# Side-chain changes in a minibinder against an MmcQ/YjbR family protein

The target is an MmcQ/YjbR family DNA-binding protein.

Target sequence: MTVTSEQARQSALALPEAVEQDHHGRPSFRVAGKIFATLWDEHHLNVMLDEGGILTAIQSEPDVCAEVWWGKRLAAVRVDLRRADPEMLAGLLTEAWELRAPKRLLRS

Starting binder sequence: NRFEKYEALGLNLEQLERIIRRAKDFIAYYERKMAENAGDGEKYEEYRRKRQIAREILEFLRRLYREKAAQ

Every structure and binding outcome described here is computed rather than measured.

## 1. Tyr6→Leu and Ile57→Tyr

Binder Tyr6, in helix 1, lies against target Leu55 and hydrogen-bonds to Thr56, while Ile57, in helix 3, grazes target Gln59 and Ser60. Predicted binding is essentially unchanged, so the starting sequence remains the working design. Leu6 keeps the Leu55 contact, and Tyr57 now supplies a hydrogen bond to Thr56 while resting against it and Gln59. One tyrosine may be compensating for the other.

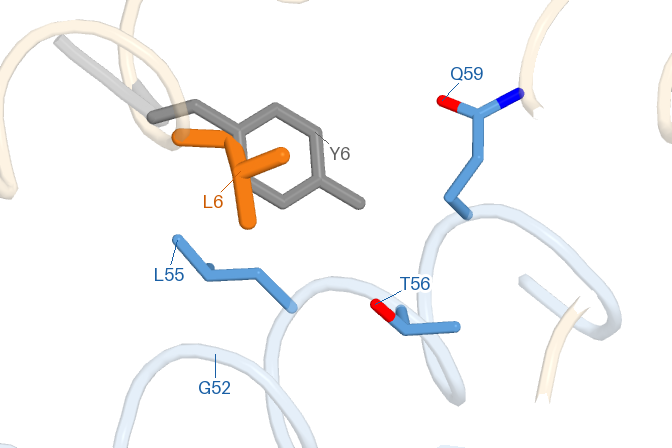
Tyr6→Leu beside target Leu55 and Thr56, with the old side chain in gray, the new one in orange and target residues in blue. Each close-up shows one of several predicted models, with close polar atoms joined by dashes; the text follows the consensus of the predictions, so the two can differ.

## 2. Tyr6→Ala and Arg22→Lys

This variant removes the Tyr6 ring from target Leu55 and Thr56 and shortens Arg22, in helix 2, which touches target Thr56 and Leu92 and forms a salt bridge with Glu95. The predicted effect is strongly negative. Lys22 keeps the salt bridge but loses Leu92, Ala6 hardly reaches Leu55, and binder Lys5 and Leu9 lose their packing. Preserving charge apparently cannot make up for the missing nonpolar contact.

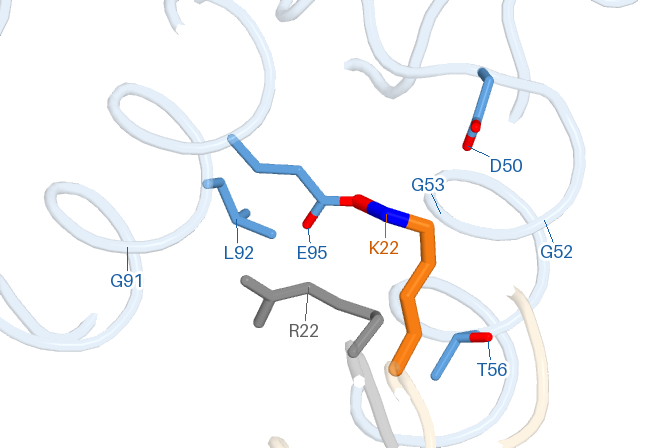
Arg22→Lys near target Thr56, Leu92 and Glu95.

## 3. Lys5→Tyr and Lys50→Arg

In helix 1, Lys5 rests on target Leu55; in helix 3, Lys50 pairs with target Glu61. Predicted binding is greatly reduced. Tyr5 still meets Leu55, but Arg50 trades Glu61 for target Asp63. The particular salt-bridge partner may matter, although the tyrosine could share responsibility.

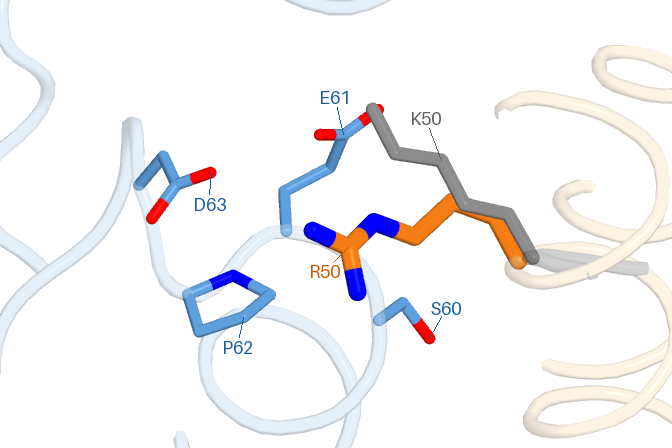
Lys50→Arg with target Glu61 and Asp63.

## 4. Lys33→Arg and Lys50→His

Both lysines form salt bridges with target loops, Lys33 from helix 2 to Asp85, and Lys50 to Glu61. The pair of changes is predicted to be deleterious. Arg33 lies against target Met1 instead, and His50 only brushes the target's Ser60 to Pro62 stretch. Losing both ion pairs is the likely cost.

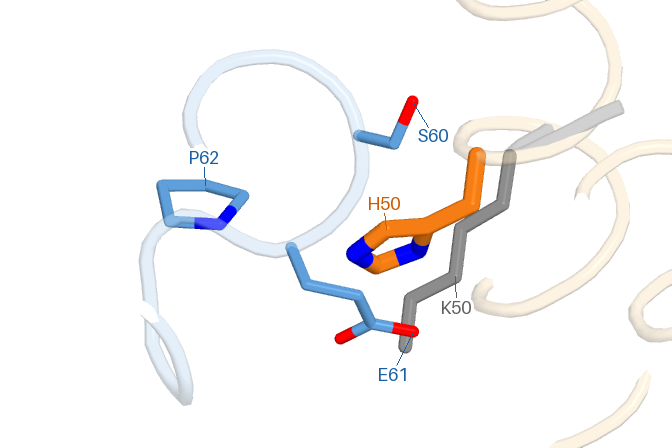
Lys50→His alongside target Ser60, Glu61 and Pro62.

## 5. Ile19→Lys, Arg22→Glu and Tyr30→Trp

All three positions lie in helix 2. Ile19 covers target Gly52, Arg22 pairs with target Glu95, and Tyr30 hydrogen-bonds to target Glu61 and the Ser60 backbone. Predicted binding is sharply reduced, and the binder cannot be placed reliably. Glu22 would plausibly repel Glu95, and Lys19 would put a charge into a close packing contact, but the three effects cannot be separated.

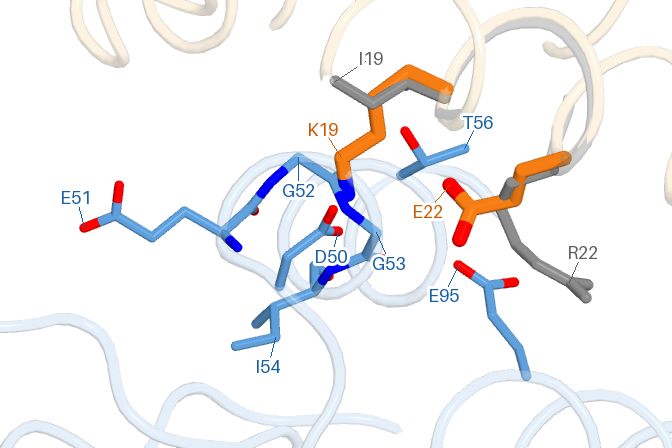
Arg22→Glu and Ile19→Lys, overlaid on the earlier design's pose, near target Gly52, Thr56 and Glu95.

## 6. Tyr6→Thr and Lys33→Leu

Tyr6 contacts target Leu55 and Thr56, and Lys33 pairs with target Asp85. Replacing them has a large negative predicted effect. No dependable binding geometry emerges. Threonine is probably too short to stand in for the ring, and leucine cannot form a salt bridge, so two separate attachments may fail together.

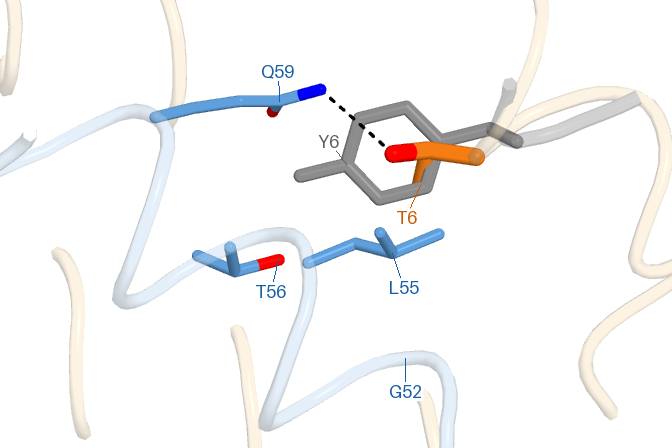
Tyr6→Thr near target Leu55, Thr56 and Gln59.

## 7. Tyr6→Met, Arg22→Asn and Lys50→Asn

One contact residue changes in each helix: Tyr6 at target Leu55 and Thr56, Arg22 at target Thr56, Leu92 and Glu95, and Lys50 at target Glu61. The combination is predicted to be highly deleterious. Its pose is too uncertain to interpret, though removing a hydroxyl and two positive charges would be expected to weaken the match to this acidic surface.

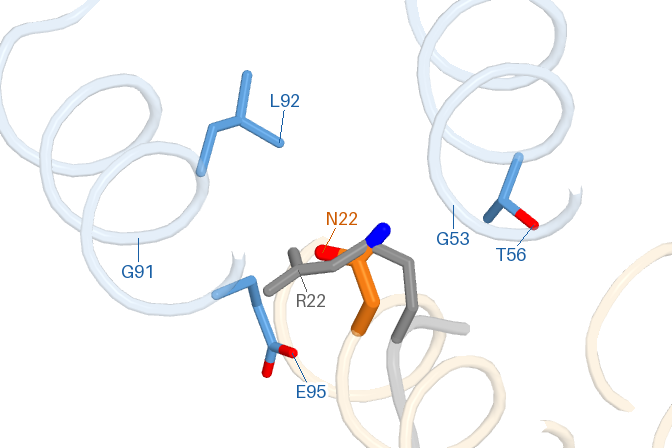
Arg22→Asn among target Thr56, Leu92 and Glu95.

## 8. Phe26→Ile, Tyr30→Ala and Arg62→Gln

Phe26, in helix 2, nestles among target Thr56, Ala57, Ser60, Met88 and Leu92. Tyr30 hydrogen-bonds to target Ser60 and Glu61, while Arg62, in helix 3, has no stable partner on the target. Predicted binding is improved, and this variant becomes the working design.

Ile26 only skims Thr56 and Ser60, and neither Ala30 nor Gln62 holds a target contact. Binder Arg22 shifts from target Thr56 and Leu92 to Gly91. The contacts, mostly losses, do not explain the gain.

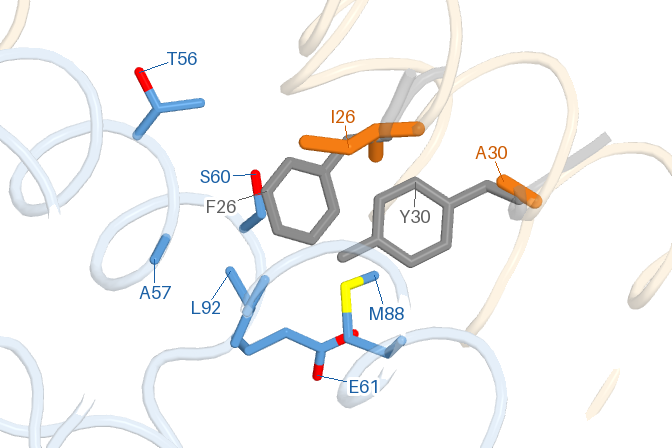
Phe26→Ile and Tyr30→Ala facing target Thr56, Ser60, Glu61, Met88 and Leu92.

## 9. Ile19→Val and Ile26→Phe

In the new working design, Ile19 touches target Gly52 and Thr56, and Ile26 lightly meets target Thr56 and Ser60. With the first shortened and the second restored to phenylalanine, predicted binding is greatly reduced. Val19 retains only Gly52, and Phe26 settles against target Ser60 and Glu61 without regaining Met88 or Leu92. Too little reach at position 19, a displaced ring, or both could be responsible.

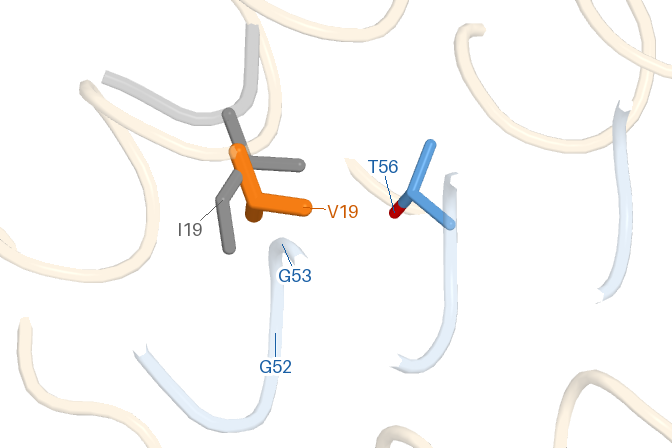
Ile19→Val opposite target Gly52, Gly53 and Thr56.

## 10. Arg22→His and Arg32→Pro

Arg22 lies on target Gly91 and pairs with Glu95; farther along helix 2, Arg32 pairs with target Glu87. The predicted effect is strongly negative. His22 hydrogen-bonds to Glu95 and touches target Thr56 and Ala57, but Pro32 makes no lasting contact. Besides removing a salt bridge, proline lacks a backbone NH and may distort the helix.

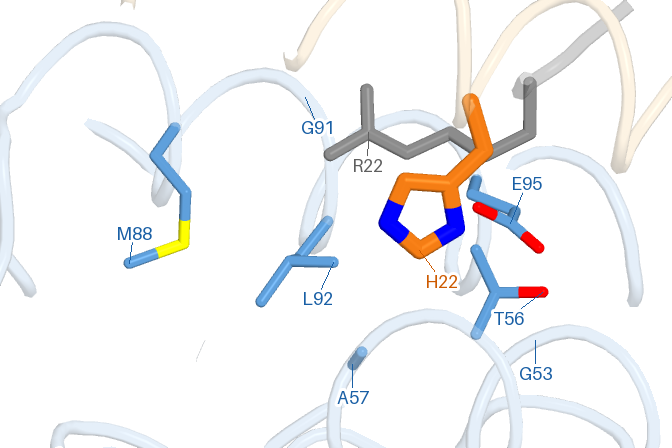
Arg22→His with target Thr56, Ala57, Gly91 and Glu95.

## 11. Ala8→Ser, Ile19→Met and Ile26→Trp

Ala8, in helix 1, has no persistent target contact, Ile19 meets target Gly52 and Thr56, and Ile26 grazes target Thr56 and Ser60. The changes are predicted to be roughly neutral and are not kept. Ser8 stays uninvolved, Met19 retains Gly52, and Trp26 spreads across target Ala57, Ser60, Glu61, Met88 and Leu92. A large ring therefore fits here. Its packing may be offset by two lost polar links, binder Arg21 to target Glu98 and binder Tyr29 to target Asp85.

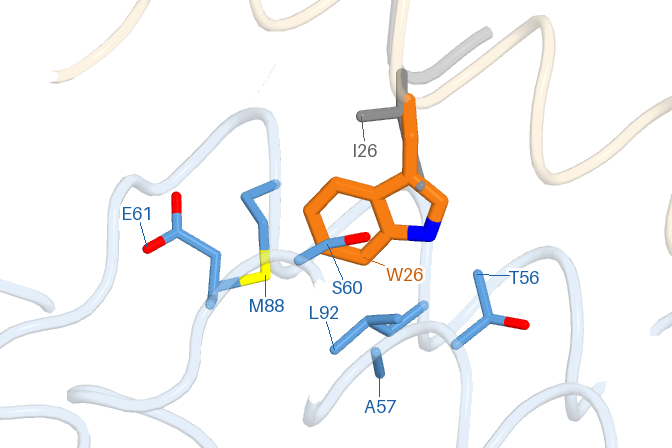
Ile26→Trp among target Ala57, Ser60, Glu61, Met88 and Leu92.

## 12. Lys5→Met, Arg22→Trp and Ile53→Asn

Lys5 touches target Leu55, Arg22 engages target Gly91 and Glu95, and Ile53, in helix 3, just reaches target Gln59. Predicted binding is about the same, and the working design stands. Met5 keeps Leu55, Asn53 hydrogen-bonds to the Gln59 backbone, and Trp22 contacts target Leu49, Gly53, Thr56, Ala57, Leu92 and Glu95. This broad packing may balance the loss of two salt bridges, one at position 22 and one from binder Arg18 to target Asp50.

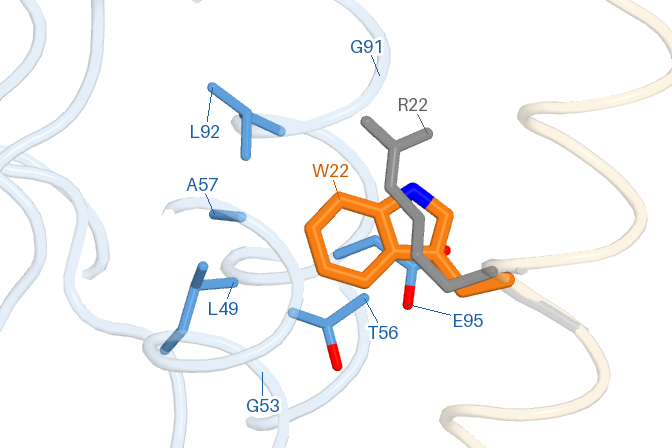
Arg22→Trp with target Leu49, Gly53, Thr56, Leu92 and Glu95.

## 13. Tyr6→His and Ile57→Val

Tyr6 still engages target Leu55 and Thr56, and Ile57 leans on target Gln59. These changes are predicted to be severely deleterious, leaving the binder without a well-defined position. Histidine may be too short and polar to replace tyrosine, and Val57 cannot offer the substitute hydrogen bond that Tyr57 makes in variant 1.

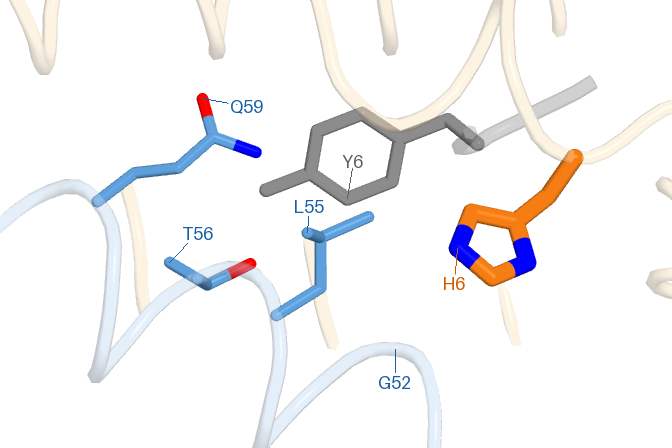
Tyr6→His, overlaid on the earlier design's pose, beside target Leu55 and Thr56.

## 14. Phe3→Leu and Tyr29→Ser

Phe3, in helix 1, makes no consistent target contact. Tyr29, in helix 2, hydrogen-bonds to target Asp85 and lies across it, Glu87 and Met88. The predicted effect is positive, and both changes enter the working design.

Leu3 remains off the interface, while Ser29 hydrogen-bonds to Glu87. Binder Arg2 regains a backbone hydrogen bond with target Gln59, and Arg22 exchanges its Glu95 salt bridge for a hydrogen bond to the target's Met88 backbone. A small polar residue may suit this acidic patch better than a ring, though Leu3 could contribute indirectly.

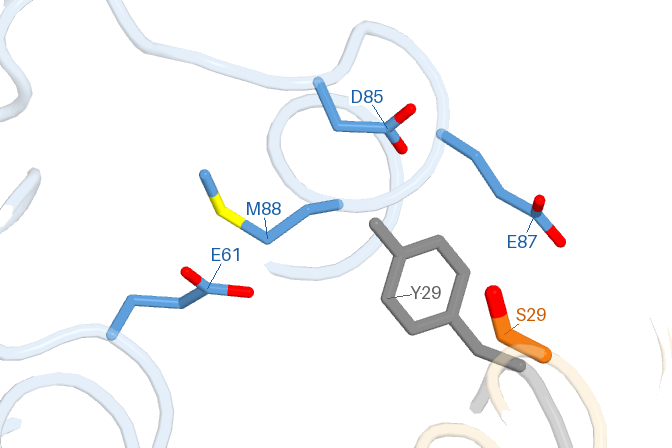
Tyr29→Ser facing target Asp85, Glu87 and Met88.

## 15. Leu9→Tyr and Arg22→Leu

Leu9, in helix 1, rests on target Glu51, and Arg22 now contacts target Gly91 and the Met88 backbone. Predicted binding is reduced. Tyr9 spans target Glu51, Gly52 and Leu55, and Leu22 meets target Gly53, Thr56 and Leu92. However, leucine cannot reproduce arginine's hydrogen bond, and binder Ser29 loses its bond to target Glu87. The added packing seems insufficient to repay these losses.

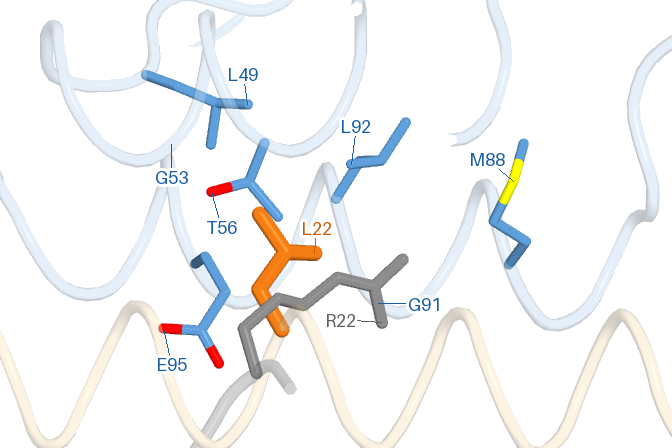
Arg22→Leu near target Gly53, Thr56, Met88 and Leu92.

## 16. Ile19→Leu and Arg63→Lys

Ile19 sits on target Gly52 and Thr56, whereas Arg63, in helix 3, has no regular target contact. The changes are predicted to be beneficial and are carried forward. Leu19 touches only Gly52, and Lys63 stays off the interface. Binder Tyr6 gains a hydrogen bond to the target's Thr56 backbone, and Arg22 recovers its salt bridge with target Glu95. Moving the side-chain branch outward at position 19 may let the helices seat better, but that change is not tested alone.

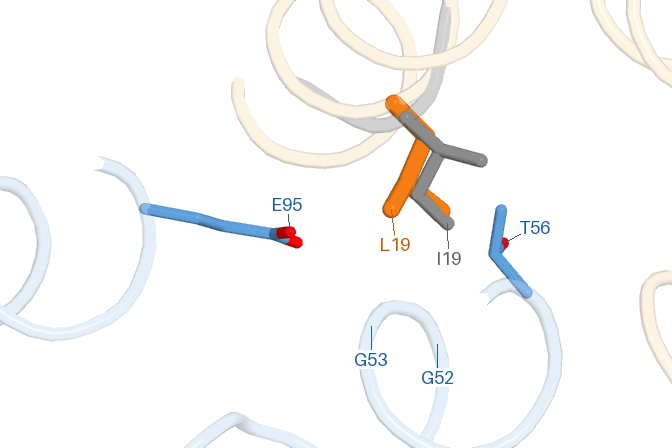
Ile19→Leu with target Gly52, Thr56 and Glu95.

## 17. Arg18→Met and Ile57→Arg

Arg18, in helix 2, bridges target Asp50 and Glu95 and lies against Leu99; Ile57 has only glancing contact with target Gln59 and Ser60. Predicted binding is greatly reduced, with no trustworthy pose. Methionine cannot replace either salt bridge, which is a plausible cause, although the long, charged Arg57 may also interfere.

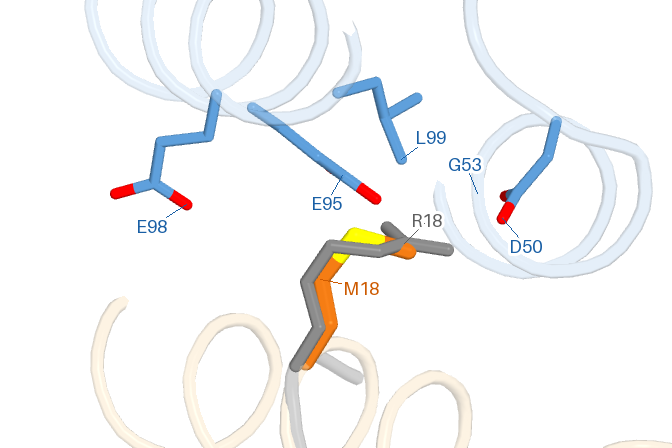
Arg18→Met, overlaid on the earlier design's pose, near target Asp50, Glu95 and Leu99.

## The final design and what the target favors

The best design is variant 16, which carries Phe3→Leu, Ile19→Leu, Phe26→Ile, Tyr29→Ser, Tyr30→Ala, Arg62→Gln and Arg63→Lys. Its predicted binding is greatly improved over the start, and its interface is modelled with confidence.

Final binder sequence: NRLEKYEALGLNLEQLERLIRRAKDIIASAERKMAENAGDGEKYEEYRRKRQIAREILEFLQKLYREKAAQ

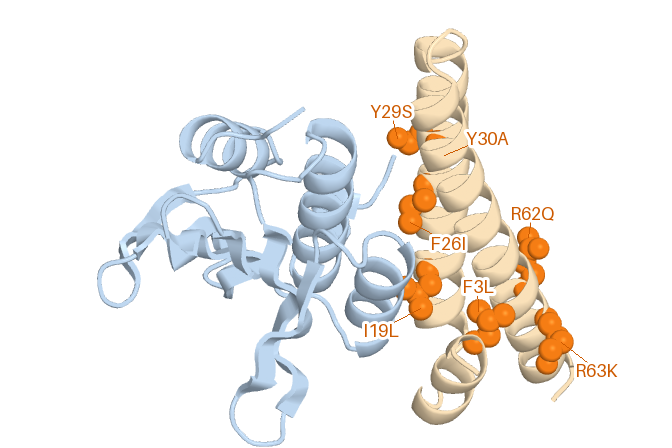
The final complex, with the target in pale blue, the binder in pale orange and side chains that differ from the start as orange spheres.

The predictions favor a binder that meets the target's acidic residues with long, basic side chains. Along binder helix 2, Arg18 pairs with target Asp50 and Glu95, Arg21 with Glu98, Arg22 with Glu95, Arg32 with Glu87 and Lys33 with Asp85; from helix 3, Lys50 reaches target Glu61. Size may matter as much as charge at position 22, since the tryptophan variant is tolerated while all those with smaller replacements fare worse.

On the target helix running from Glu51 to Gln59, the models favor binder Tyr6, which combines packing on Leu55 with hydrogen bonding to Thr56, supported by binder Arg2, Lys5 and Leu9. They also favor leucine at binder position 19, over target Gly52, and modest side chains at positions 26, 29 and 30: isoleucine, serine and alanine. Extra aromatic contact does not by itself bring better predicted binding.

Because every variant combines changes, preferences at single positions remain inferences. With that limit, the predictions argue against removing Tyr6 without another hydrogen-bond partner for target Thr56, placing an acid opposite target Glu95, putting proline in helix 2, or replacing the salt-bridging Lys33 and Lys50, even with arginine.